# Shaping a nanobody against a DUF2488 protein

How can a nanobody grip a surface that mixes greasy side chains, charges and exposed backbone? This site on the DUF2488 family protein of Aphanocapsa feldmannii spreads all three over helices, strands and loops, and any polar group stripped of water needs a new partner.

Target sequence: MGIYHFVAASERFLCEEEPLEELLRERTRNYAEHDKAIDFWLVRQPAFLESGAIGPEVDSVPRPAAALISTDRKFITFMKLRLEFVLRGCFEAPSDTIADALASIGN

Starting nanobody: EVKLVESGGGLVQPGGSLRLSCAASGSISTIIEMGWYRQTPGKQRDLVADIYSNGITDYGDSVKGRFTISRDNTKNTVYLQMNSLKPEDTAVYYCYGTFDSFKDYWGQGTQVTVSS

Backbone model:
Amino acid sequence: MGIYHFVAASERFLCEEEPLEELLRERTRNYAEHDKAIDFWLVRQPAFLESGAIGPEVDSVPRPAAALISTDRKFITFMKLRLEFVLRGCFEAPSDTIADALASIGN
Amino acid sequence: EVKLVESGGGLVQPGGSLRLSCAASGSISTIIEMGWYRQTPGKQRDLVADIYSNGITDYGDSVKGRFTISRDNTKNTVYLQMNSLKPEDTAVYYCYGTFDSFKDYWGQGTQVTVSS
């Protein structure tokens, strides 16, 4: 069981309109240089948003949605402040309502 | 429109306690998140404590075990109980909140000074 933090918005916003790809590539490179296991993930159409575990505010996130998920709270806090108009939250997983923190419904 | 008003800051000796309050007023139907950040001159705002709509709380590493956030949903108010205060806790404490929309609101800040 662990605590996962996230920011969520439309898939278009997070995956296409923001220069998030460059930021995540640089973070990945830095992790590799320091022998650090990846603890952040960009998930398209994340299943946890539909689980009921977050709250009714998830209904305000346009669908199809995406989320940047991490166990590093400081990273998610940084991203919330940078992106401004995204939903931030957290959840426990695995749990009765969320079996896999990183599952996608976009099959 | 939402307005956040902090209270409870001040001067306290090391080892002492303070309780901060932040009341949200205006057109509010849903509280997504409320919490506290703090800032010292020349540094970024750091998370102190946060409480989400689902009741999960989160704390900055340096305050875990000493600070407690709580919420009164009937008054749209969050409280920060600060115990075992240290000089390094000296900062301006800002209330923060996200409501109905994704928009962030910030309070004006309240000074907390821990000094003998």

All structures and effects on binding here are computed estimates, not measurements. Numbering runs sequentially along each chain, and residues belong to the binder unless marked as the target's.

At the start, I32 in CDR1 rests against target E57 and L87, and E33 pairs with target R88. In CDR2, Y52 covers target G89 and C90, and D58 pairs with target R73. In CDR3, F102 lies among target S60, V61, F85, V86 and L87, and D104 pairs with target K80. Each step alters the running best, and its changes are kept only if the variant is predicted to do better.

## Step 1: I32T, F102I, D104T

Problem: What happens to binding in the I32T/F102I/D104T variant?

Solution: It is predicted to go down. The changes trim two hydrophobic side chains and remove the charge facing target K80. The variant cannot be placed reliably, so the blame cannot be divided.

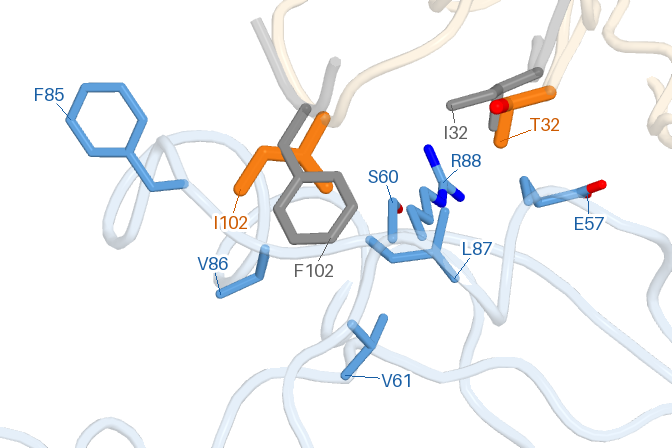
F102I and I32T near target E57, F85 and L87, with old side chains gray, new ones orange and target residues blue. Throughout, dashed lines are the polar contacts of just the one model drawn; the text counts only contacts that most of the models share.

## Step 2: Y52I, Y59E, D104L

Problem: Briefly, what do Y52I, Y59E and D104L do to binding?

Solution: They greatly impair predicted binding, and no dependable pose emerges. Y59 only grazed target R73, so the likelier costs are the lost ring over target G89 and C90 and the lost salt bridge to target K80.

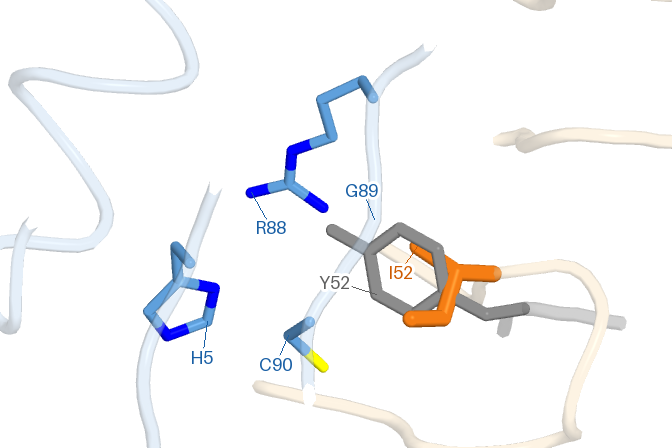
Y52I beside target R88, G89 and C90.

## Step 3: D50E, F102L

Problem: How does D50E/F102L fare against the running best?

Solution: It fares worse in the prediction. The longer E50 reaches target R88 for a salt bridge, but L102 loses target S60 and V61 while keeping F85, V86 and L87. Leucine's shorter reach may outweigh the new pairing.

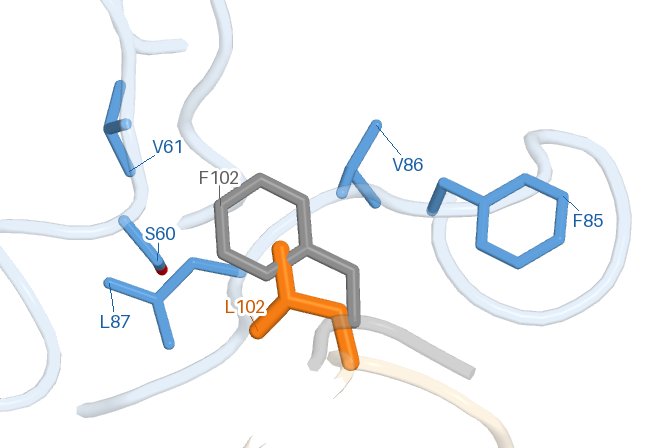
F102L among target S60, V61, F85, V86 and L87.

## Step 4: S53I, D58Q

Problem: What happens to binding with S53I and D58Q?

Solution: It is expected to fall sharply. Isoleucine lacks the hydroxyl of S53, which hydrogen-bonded to target E57 and the I54 backbone, and glutamine lacks the charge that paired with target R73. The new arrangement is uncertain.

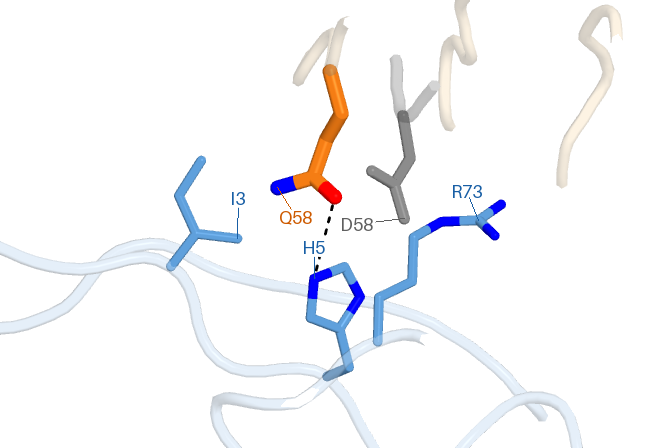
D58Q near target I3, H5 and R73.

## Step 5: I32M, D58Q

Problem: In short, how do I32M and D58Q affect binding?

Solution: They impair modelled binding. M32 keeps target E57 but loses target L87, while Q58 leaves target R73 to hydrogen-bond with target H5. That neutral bond apparently does not repay the combined losses.

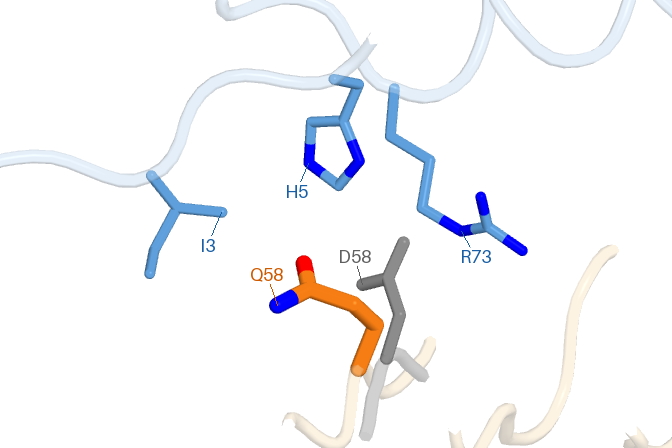
D58Q with target H5, R73 and I3.

## Step 6: Y52D, N54F

Problem: How does Y52D/N54F compare with the running best?

Solution: It is predicted to fare worse. The binder shifts, with D52 and E33 pairing with target R73. F54 meets target I3 but gives up asparagine's hydrogen bonds to the target backbone at A53 and C90, which may have helped hold CDR2 in place.

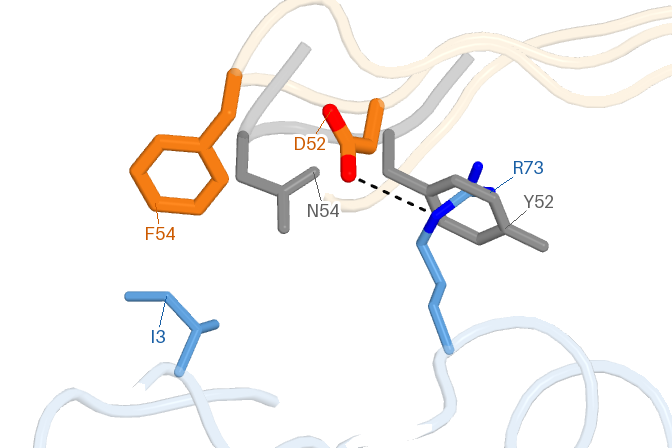
Y52D and N54F near target I3 and R73, with the old binder laid onto the new pose.

## Step 7: Y52R, N54T

Problem: What happens to binding in the Y52R/N54T variant?

Solution: Computed binding drops steeply, leaving no trustworthy pose. Flexible, charged arginine probably replaces the flat ring poorly, and threonine may be too short for the backbone bonds of N54.

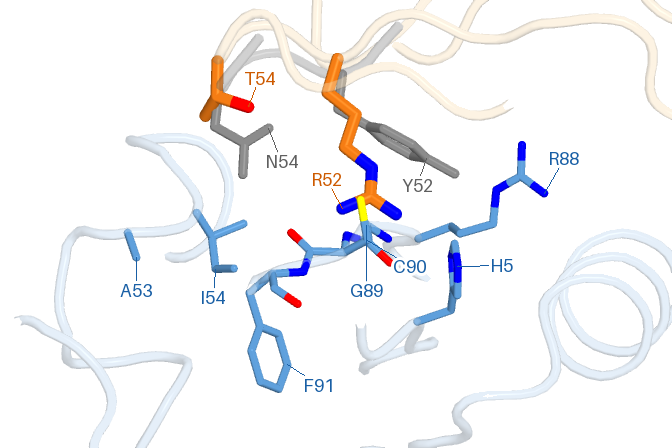
Y52R and N54T near target A53, G89 and C90, with the variant laid onto the earlier pose.

## Step 8: I32V, Y52Q

Problem: Briefly, what do I32V and Y52Q do to binding?

Solution: They are predicted to impair it severely, and the binder's placement is unclear. Every nonaromatic replacement of Y52 has accompanied a loss, suggesting that target G89 and C90 suit a ring, although none is tested alone.

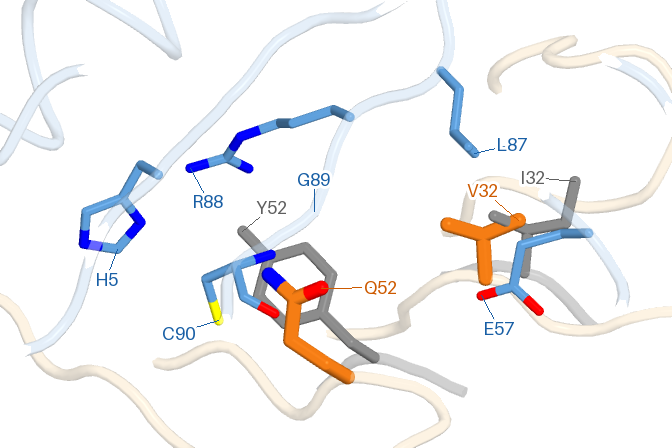
Y52Q and I32V near target E57, L87, G89 and C90.

## Step 9: Y59W, F102R

Problem: How does Y59W/F102R fare against the running best?

Solution: It fares better in the prediction and becomes the running best. R102 still lies against target F85 and L87, and adds hydrogen bonds to target S60 and the S60 and F85 backbones, while its own backbone bonds to target K80. Arginine's greasy stem and polar tip seem to suit this mixed patch. W59 has no lasting contact and E33 loses target R88, so R102 is the likelier contributor, though it is not isolated.

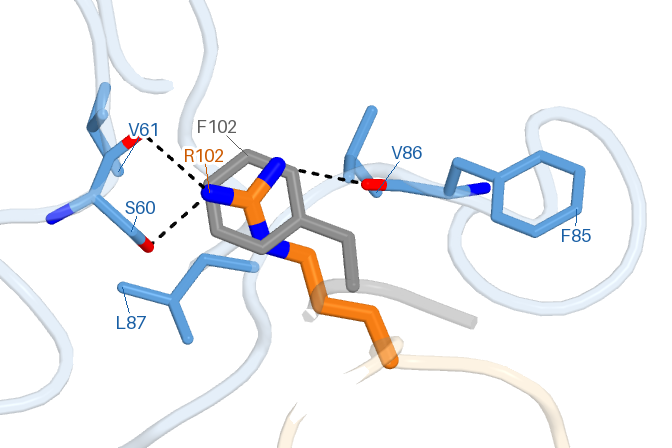
F102R among target S60, V61, F85 and L87.

## Step 10: Y52F, D100R

Problem: What happens to binding with Y52F and D100R?

Solution: It is expected to go down. F52 keeps the ring's packing but loses the hydrogen bond that Y52 now makes to target R88. R100 brushes target S60, and R102 loses its bonds there, perhaps disturbed by the nearby positive charge.

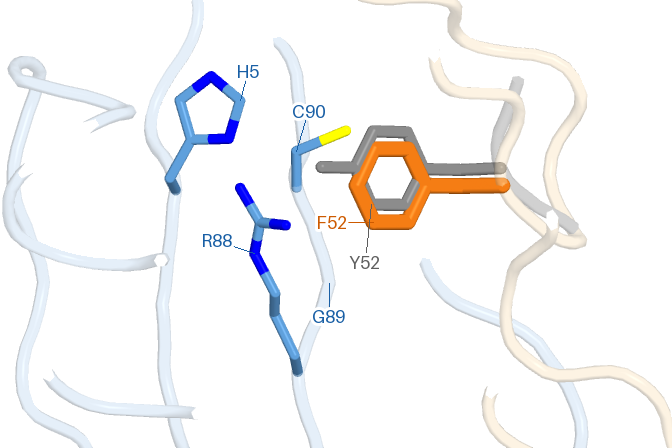
Y52F beside target R88, G89 and C90.

## Step 11: Y96F, R102N

Problem: In short, how do Y96F and R102N affect binding?

Solution: They impair predicted binding. N102 contacts target K80, V86 and L87 but no longer bonds to target S60 or F85, plausibly because it is too short. F96 gives up only a glancing contact with target K80.

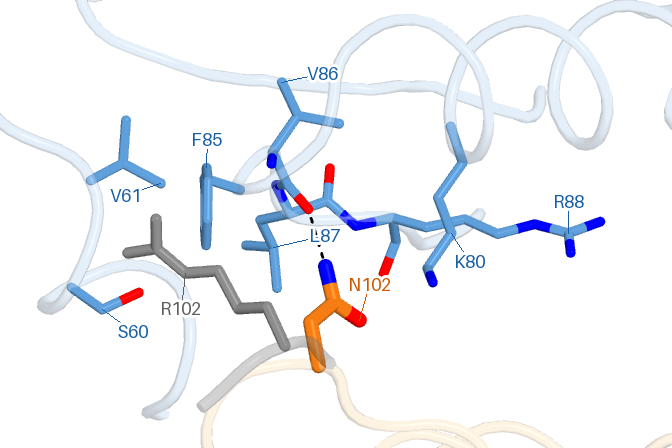
R102N near target S60, K80, F85, V86 and L87.

## Step 12: T30S, I32T, I56V

Problem: How does T30S/I32T/I56V compare with the running best?

Solution: It is computed to fare far worse, with no reliable pose. Each side chain shrinks, two beside target E57 and one against target C90 and F91. Small packing losses may add up, but the contacts do not clearly explain so large a drop.

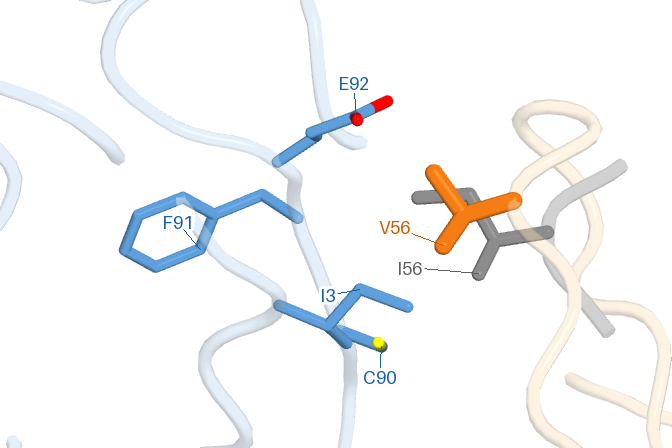
I56V near target I3, C90, F91 and E92.

## Step 13: Y52F, D58N, S101G

Problem: What happens to binding in the Y52F/D58N/S101G variant?

Solution: It is predicted to go up, and all three changes are kept. N58 trades its salt bridge for a hydrogen bond to target H5 but still touches target R73, which gains salt bridges from E33 and D50 and a hydrogen bond from Y37. That compensation, absent with D58Q, may be the difference. F52 covers target R88, G89 and C90, and glycine may let CDR3 relax. Y52F also appeared in step 10, so its companions evidently matter.

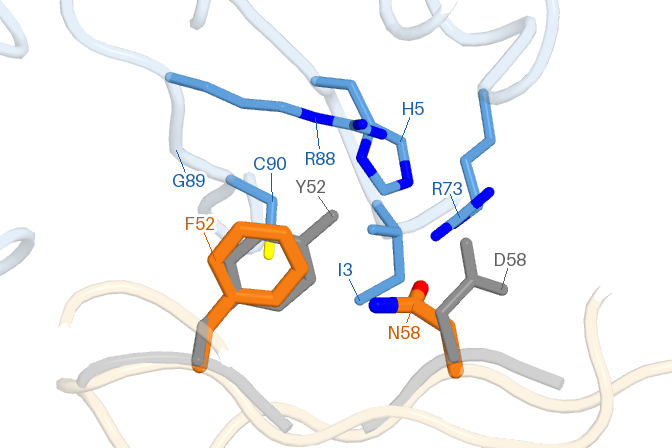
Y52F and D58N near target H5, R73, G89 and C90.

## Step 14: S53G, I56P, T98V

Problem: Briefly, what do S53G, I56P and T98V do to binding?

Solution: They badly impair modelled binding, and no credible pose remains. Glycine removes the hydroxyl near target I54 and E57, while proline replaces a side chain lying against target I3, C90 and F91. Both could distort CDR2. T98 had no stable contact to lose.

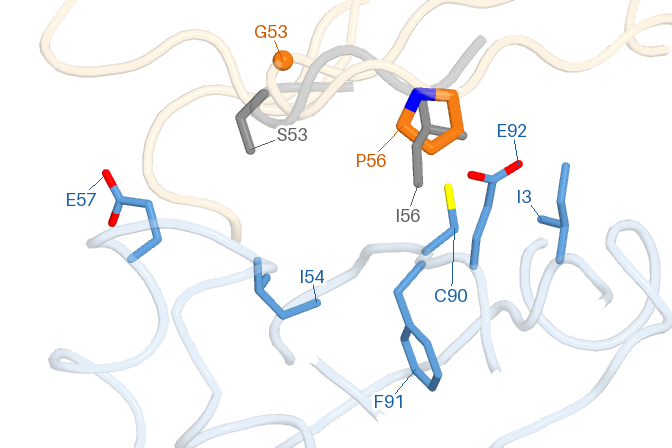
I56P and S53G near target I54, E57, C90 and F91.

## Step 15: T57K, D100R

Problem: How does T57K/D100R fare against the running best?

Solution: It fares worse in the prediction. Neither position holds the target before or after, so contacts offer no explanation. Extra positive charge may be unwelcome near an already basic site.

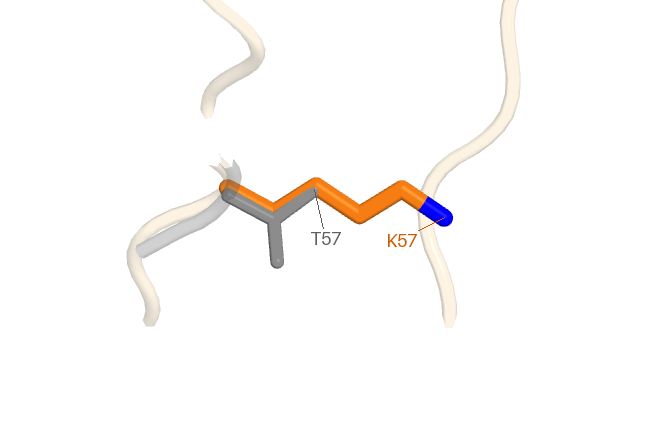
T57K, with no target residue close enough to draw.

## Step 16: I32T, F99V

Problem: What happens to binding with I32T and F99V?

Solution: It is expected to go up, and both changes are kept. T32 still rests on target E57, and position 99 remains without steady contact. G101 gains a backbone-to-backbone hydrogen bond with target R88 and I56 reaches target E92, while S53 loses its hydrogen bonds and F52 leaves target R88. The benefit may come indirectly, as the loops settle. I32T appeared in two earlier losses, so its effect cannot be read separately.

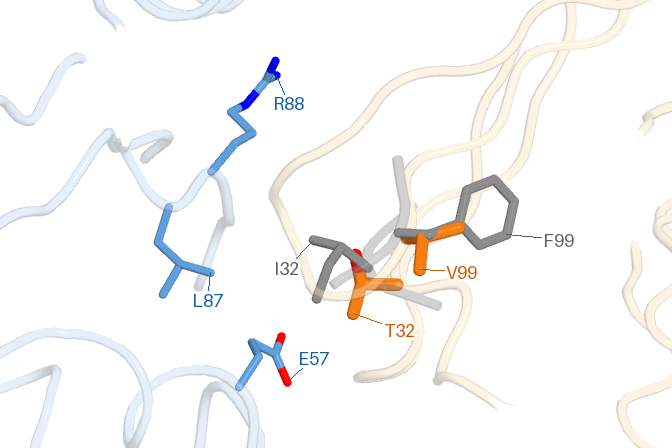
I32T and F99V near target E57, L87 and R88.

## What this target wants

The best design carries I32T, Y52F, D58N, Y59W, F99V, S101G and F102R. It is predicted to bind far better than the start, with a confidently modelled interface.

Final sequence: EVKLVESGGGLVQPGGSLRLSCAASGSISTITEMGWYRQTPGKQRDLVADIFSNGITNWGDSVKGRFTISRDNTKNTVYLQMNSLKPEDTAVYYCYGTVDGRKDYWGQGTQVTVSS

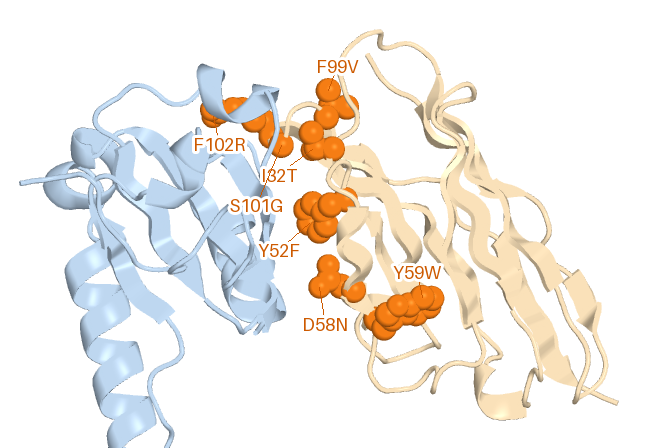
The final complex, with the target pale blue, the binder pale orange and changed side chains as orange spheres.

In CDR2, the predictions favor an aromatic ring at 52 over target G89 and C90, asparagine at 54 for the target's backbone, and isoleucine at 56 against target I3 and F91. They favor surrounding target R73 with acidic E33 and D50, supported by Y37, L47 and N58. Threonine suffices at 32 beside target E57.

In CDR3, they favor glycine at 101 against the backbone of target R88, a long hydrogen-bond donor at 102 spanning target S60 and F85, and an acid at 104 facing target K80.

They disfavor variants with a nonaromatic residue at 52, a short side chain at 102, replacements at 54 or 56, or arginine at 100. Because the changes always come in groups, each preference is an inference.